Biochemist: The target is an SCP domain-containing protein from Sordariomycetes: MTPDQQKGLQVQNDGRKGKNLKPLEWDQKLCQEAQKWADHLAKDVGHMEHSKGDQRPNQGENLFWGWAQPGPYKDPYANAAHSWMNEASKYHGEKIGEGNFADFGHYTQCMWHSTTKVGMASATDKKGGVFVVGRYSPPGNWSGQKPY

The starting minibinder is: RIERFRLDLGGGRILEVELRVHDDGDRISLEVRSARVFRADDPANSIRLRMRDRDAVFRADGRSFRLMVAPDGNSPSIILNL

Predicted starting complex, target first:
Amino acid sequence: MTPDQQKGLQVQNDGRKGKNLKPLEWDQKLCQEAQKWADHLAKDVGHMEHSKGDQRPNQGENLFWGWAQPGPYKDPYANAAHSWMNEASKYHGEKIGEGNFADFGHYTQCMWHSTTKVGMASATDKKGGVFVVGRYSPPGNWSGQKPY
Amino acid sequence: RIERFRLDLGGGRILEVELRVHDDGDRISLEVRSARVFRADDPANSIRLRMRDRDAVFRADGRSFRLMVAPDGNSPSIILNL
Repeated sequence: MTPDQQKGLQVQNDGRKGKNLKPLEWDQKLCQEAQKWADHLAKDVGHMEHSKGDQRPNQGENLFWGWAQPGPYKDPYANAAHSWMNEASKYHGEKIGEGNFADFGHYTQCMWHSTTKVGMASATDKKGGVFVVGRYSPPGNWSGQKPY
Repeated sequence: RIERFRLDLGGGRILEVELRVHDDGDRISLEVRSARVFRADDPANSIRLRMRDRDAVFRADGRSFRLMVAPDGNSPSIILNL
């Protein structure tokens, strides 16, 4: 792990510790699959788009895109993790499928009690923006359930 | 100065963000003048986003997005989550 990747993991695990959840383990296979999708977004797609379920079997997925002036966008893993975890202030104990999922759905995946592994990867697009892909196994955000 | 950024959301949808860039010599800060979503083939028919503290959640083609304009600092930035 690079220092920024270590920070991206630690941001999520600090939040999990605050809710008495087991820390996520950094998983190289999830990183490799995240990298394939990040490269695809940067080279082929040009915008954020979730992979389909058959392109990430048994995985949850968080996406982030960042761009800075002047570039390059610094610390993409730490900033992606912070952006996802900052949704905590919008989460008020809803079950998945209730409330506005867009307000808190990244946070609930990061905080999903049964998720044990995470992998993250990034790729820079032609505009100098950075895609970050987070992959989580087992997947979270099951309808009718809460993250903790 | 005024900076415009157009971001392709996929599905023929464009997010346009207009920023006023303030440079006081001490720091650079951003003011969101407008944020709009429109079809690339019909830009005059846009939906204006209501920003709350540099943050907006919006939907396009059944997908939910979160736009955040980073706070003041040495390198102002635009963040988009999906």

Structural biologist: All the structures and binding effects here come from computation, not measurement.

Biochemist: In the first trial, binder Pro76, whose backbone hydrogen-bonds to target Gln69, becomes isoleucine. Is P76I good or bad for binding?

Structural biologist: Neither, by prediction, so the parent sequence stays. Ile76 keeps that bond and adds contact with target Trp67, while binder Arg66 loses a salt bridge to target Glu87. Gains and losses may cancel.

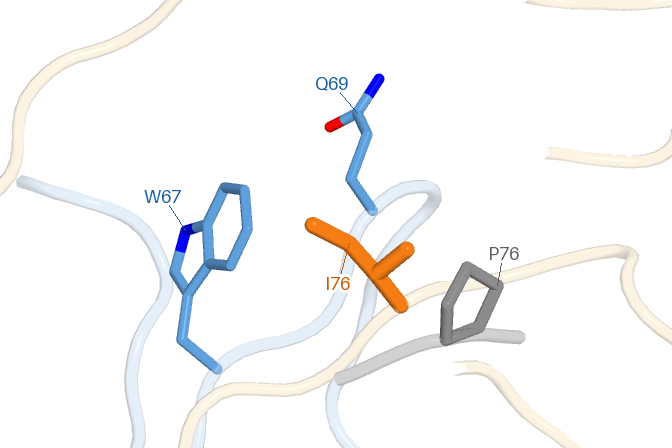
P76I beside target Trp67 and Gln69, with the old side chain gray, the new one orange and target residues blue. The close-ups each come from a single predicted structure, whose polar contacts are dashed; only those that persist from model to model count as bonds in the text.

Biochemist: Binder Ser77 rests against target Ala68. Should I prioritize S77F?

Structural biologist: No, predicted binding falls. The variant has no reliable placement on the target, so it is only a guess that the ring fits poorly.

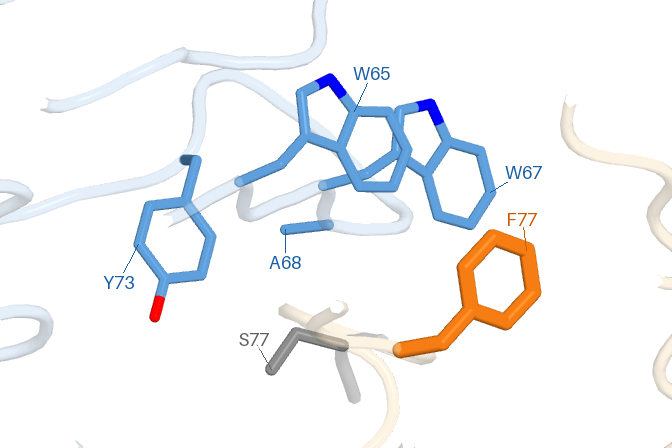
S77F laid onto the parent's pose, with target Trp65, Trp67, Ala68 and Tyr73.

Biochemist: Will S77R, replacing that same serine beside target Ala68, let the binder engage more strongly?

Structural biologist: No, about as strongly in the prediction, and serine stays. This placement is uncertain too, so I cannot say what the arginine touches.

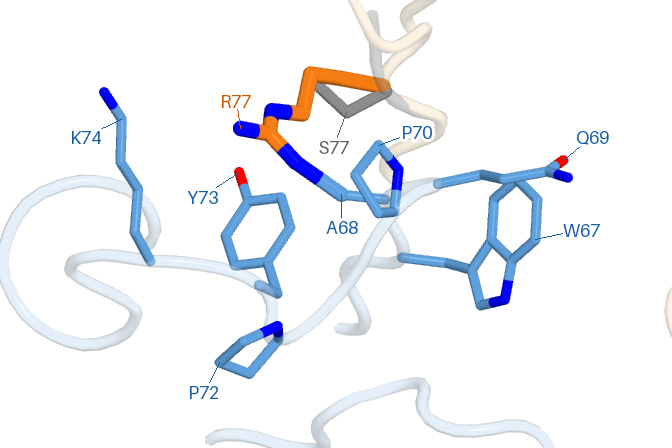
S77R near target Trp67, Ala68, Gln69 and Tyr73.

Biochemist: Binder Asn81 hydrogen-bonds to target Ser83 and touches His106. What's the verdict on N81T?

Structural biologist: Favorable: much stronger predicted binding, making this the parent sequence. Thr81 trades those contacts for packing against target Phe64, and binder Leu80 now leans on target Trp65. Threonine's branched side chain suits a strand, and its methyl group suits an aromatic neighbor, which may outweigh the lost hydrogen bond.

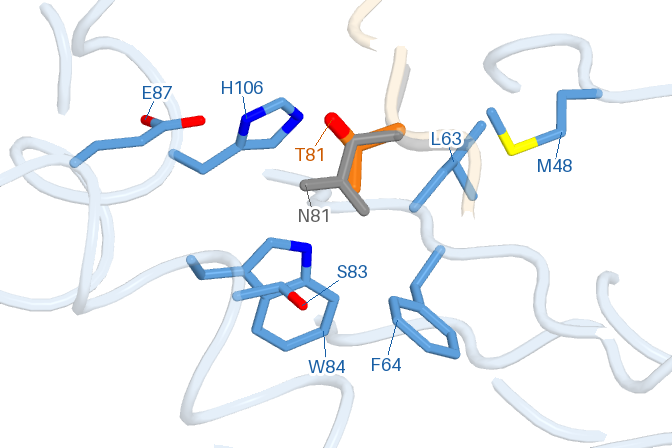
N81T among target Phe64, Ser83 and His106.

Biochemist: Binder Arg13 has no lasting target contact, and Thr81 sits against target Phe64. Is R13Q/T81N good or bad?

Structural biologist: Bad, the prediction says, so both are dropped. Gln13 also stays clear of the target, while Asn81 returns to target Ser83 and His106. Given the previous trial, losing threonine is the likely cause, though R13Q is not tested alone.

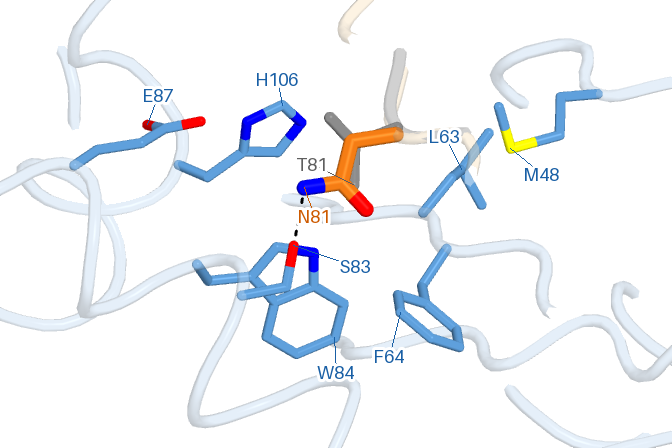
T81N among target Phe64, Ser83 and His106.

Biochemist: Binder Phe65 only grazes target Met48. Should I prioritize F65L?

Structural biologist: No, predicted binding falls sharply. Leu65 makes no persistent target contact, and binder Arg63 loses its hydrogen bond to the backbone of target Met48. Such a light contact hardly explains the drop; perhaps the ring supports the binder's own structure.

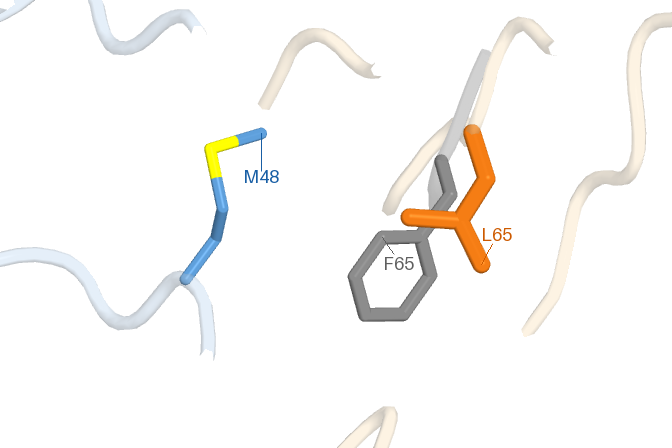
F65L near target Met48.

Biochemist: Binder Ile79 lies against target Phe64 and Tyr73. Will I79D strengthen engagement?

Structural biologist: No, it is expected to weaken it. Asp79 still touches both rings and even hydrogen-bonds to Tyr73, but that probably fails to repay the cost of stripping water from a charged group.

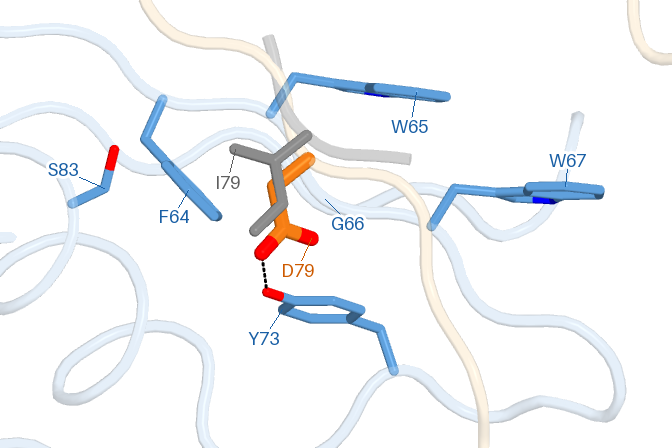
I79D beside target Phe64 and Tyr73.

Biochemist: Binder Gly10 just brushes target His47. What's the verdict on G10H?

Structural biologist: Unfavorable: much weaker predicted binding. His10 packs against target His47 and hydrogen-bonds to Glu49, while binder Arg63 again loses its bond to target Met48. Glycine may allow a backbone shape that histidine strains.

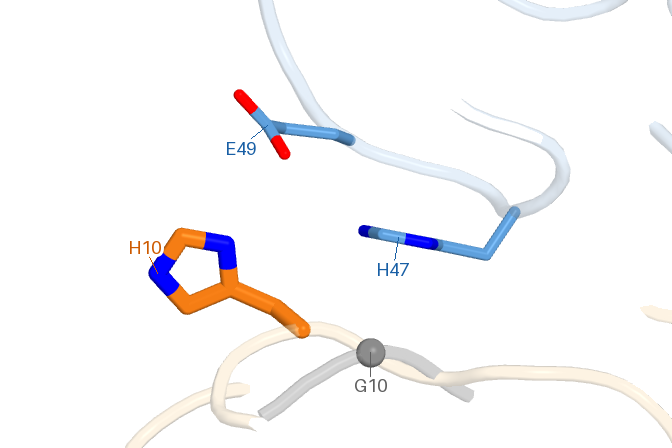
G10H beside target His47 and Glu49.

Biochemist: Binder Leu7 touches target Trp65. Binder Leu82 contacts target Met48, Glu49 and His50, and its backbone hydrogen-bonds to His50 and His106. Is L7I/L82H good or bad?

Structural biologist: Good, by prediction, and both enter the parent sequence. Ile7 reaches target Trp67 as well as Trp65, and His82 keeps leucine's contacts except Glu49. Binder Phe5 also gains target Gln69, and binder Asp72 gains target Ala68 and Tyr73. Better coverage of the tryptophans could help, but this trial cannot divide the credit.

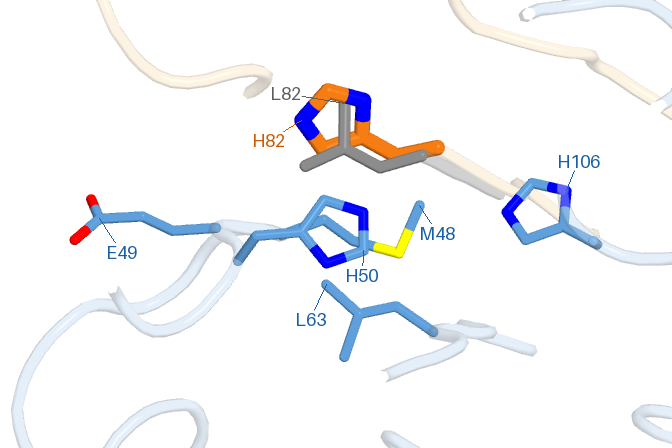
L82H among target Met48, Glu49, His50 and His106.

Biochemist: Binder Asp8 skims target Gly46 and His47, and binder Ile78 pairs its backbone with target Trp67. Should I prioritize D8T/I78L?

Structural biologist: No, predicted binding drops steeply. Thr8 forms backbone bonds with target Gly46 and Met48 and packs against His47; Leu78 keeps its pairing and touches target Trp65. However, binder Phe5, Ile7 and Asp72 lose target Gln69, Trp67 and Ala68, respectively. The binder may sit less well overall, and neither mutation can be blamed alone.

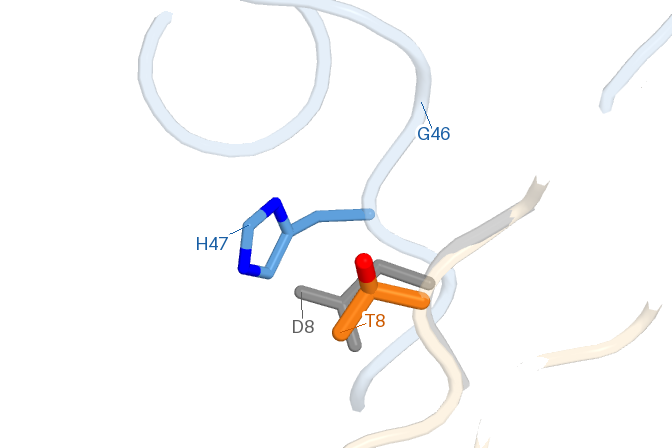
D8T near target Gly46 and His47, with the old binder laid onto the new pose.

Biochemist: Binder Ile7 spans target Trp65 and Trp67. Will I7L make the binder engage more strongly?

Structural biologist: No, less strongly in the prediction, so isoleucine stays. Leu7 touches only Trp65, although binder Ile78 picks up Trp67. With His82 unchanged, this isolates a benefit of Ile7, probably because its branching fits both rings.

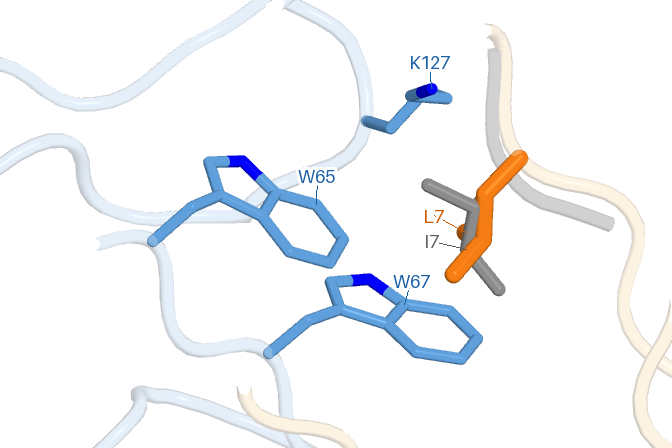
I7L beside target Trp65 and Trp67.

Biochemist: Binder Asp72 nestles against target Ala68, Tyr73 and Lys74, hydrogen-bonding to the Lys74 backbone. What's the verdict on D72N?

Structural biologist: Favorable: stronger predicted binding, and it joins the parent sequence. Asn72 makes the same contacts, so they do not explain the gain. A neutral amide may be easier to bury than a carboxylate while still making the bond.

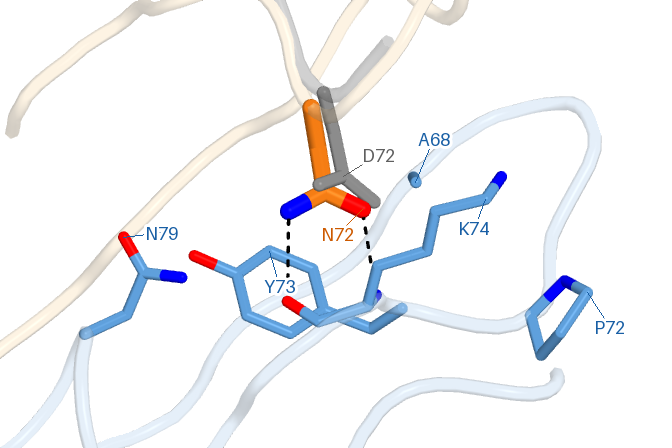
D72N beside target Ala68, Tyr73 and Lys74.

Biochemist: Binder Asn72 now holds that site and the bond to target Lys74. Is N72F good or bad?

Structural biologist: Bad, with a large predicted loss. Phe72 touches the same residues but cannot make the side-chain hydrogen bond. Binder Ile7 also loses target Trp67, and binder Ser77 loses target Tyr73. The site seems to prefer a compact polar group.

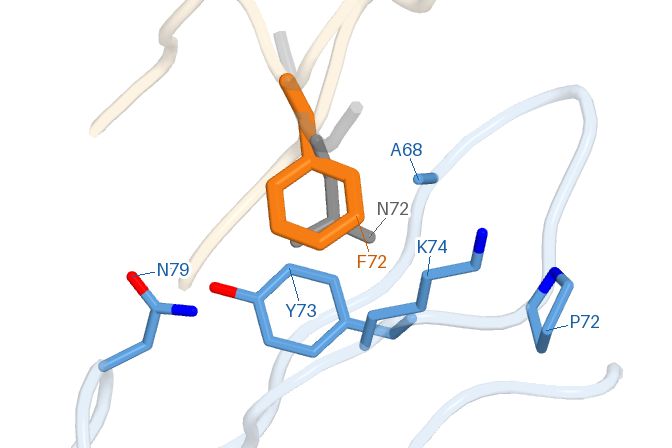
N72F beside target Ala68, Tyr73 and Lys74.

Biochemist: Binder Arg4 makes only glancing contact with target Gln69. Should I prioritize R4A?

Structural biologist: No particular reason; predicted binding is about the same, and arginine stays. Ala4 is just as peripheral, suggesting that this side chain contributes little.

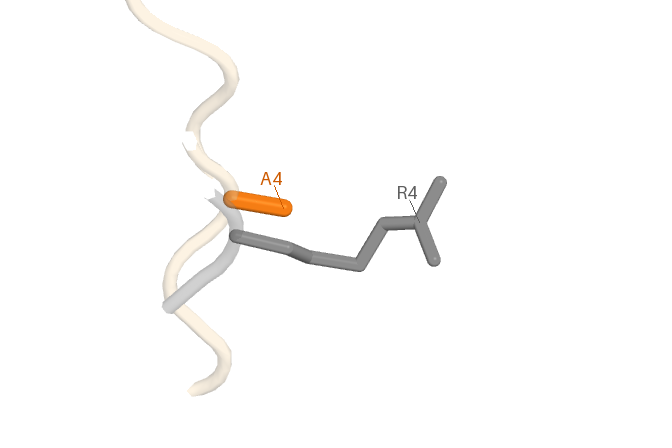
R4A, with no target residue close enough to be drawn.

Biochemist: Binder Ser77 now touches target Ala68 and Tyr73. Will S77L strengthen engagement?

Structural biologist: No, the modelled binding is far weaker. Leu77 adds target Trp67, but binder Phe5, Ile7 and Asn72 lose target Gln69, Trp67 and Ala68, respectively. Leucine may displace its neighbors, although size alone cannot be the rule, given arginine's neutral, if uncertain, result.

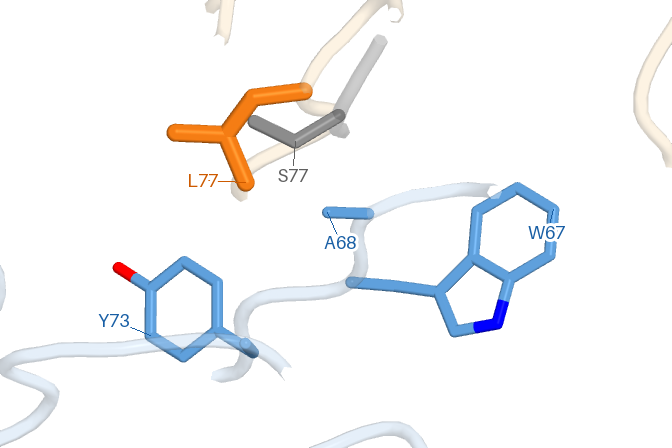
S77L among target Trp67, Ala68 and Tyr73.

Biochemist: Binder Arg6 lightly touches target Trp67 and Lys127, and Ser77 still sits against target Ala68 and Tyr73. What's the verdict on R6E/S77N?

Structural biologist: Unfavorable: much weaker predicted binding. Glu6 only grazes Lys127, and Asn77 hydrogen-bonds to Tyr73 but leaves Ala68. Binder Phe5 and Ile7 lose the same contacts as with S77L, and binder Asn72 loses target Tyr73. The resemblance points toward position 77, but R6E may contribute.

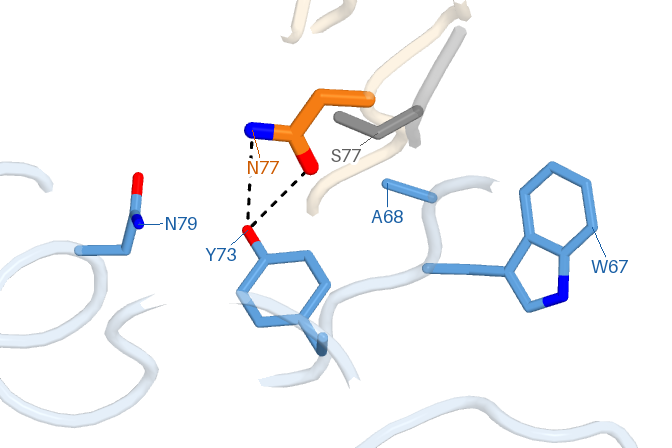
S77N near target Trp67, Ala68 and Tyr73.

Biochemist: Which design comes out best overall?

Structural biologist: The one carrying L7I/D72N/N81T/L82H, predicted to bind far better than the start, with a confidently modelled interface. Its sequence is: RIERFRIDLGGGRILEVELRVHDDGDRISLEVRSARVFRADDPANSIRLRMRDRDAVFRADGRSFRLMVAPNGNSPSIILTH

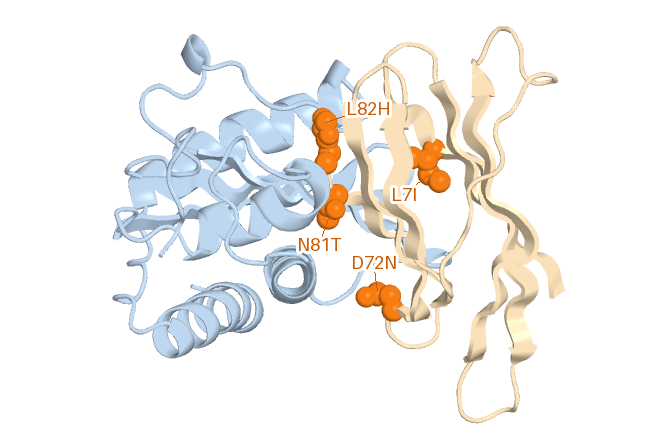
The final complex, with the target pale blue, the binder pale orange and side chains that differ from the start as orange spheres.

Biochemist: So what does this target want from a binder?

Structural biologist: The predictions favor a strand that pairs with the target's own, joining the backbones of binder Pro76, Ile78 and Leu80 to target Gln69, Trp67 and Trp65. Around it, they favor nonpolar cover for the target's aromatic rings: binder Phe5 on Trp67, Ile7 across both tryptophans, Leu80 on Trp65, and Ile79 and Thr81 on Phe64.

Beside target Ala68 and Tyr73, they favor serine at binder position 77 and a neutral, polar asparagine at 72 that bonds to the target Lys74 backbone. At the other end, binder residue 82 bonds through its backbone to target His50 and His106, with either leucine or histidine. Binder Gly10 and Phe65 are worth keeping despite their slight contacts, while positions 4 and 76 tolerate the mutations tried.

The predictions argue against leucine at binder position 7, phenylalanine at 72, phenylalanine or leucine at 77, aspartate at 79 and asparagine at 81. They also warn against chasing extra contacts, since several variants gain a hydrogen bond and still lose predicted binding.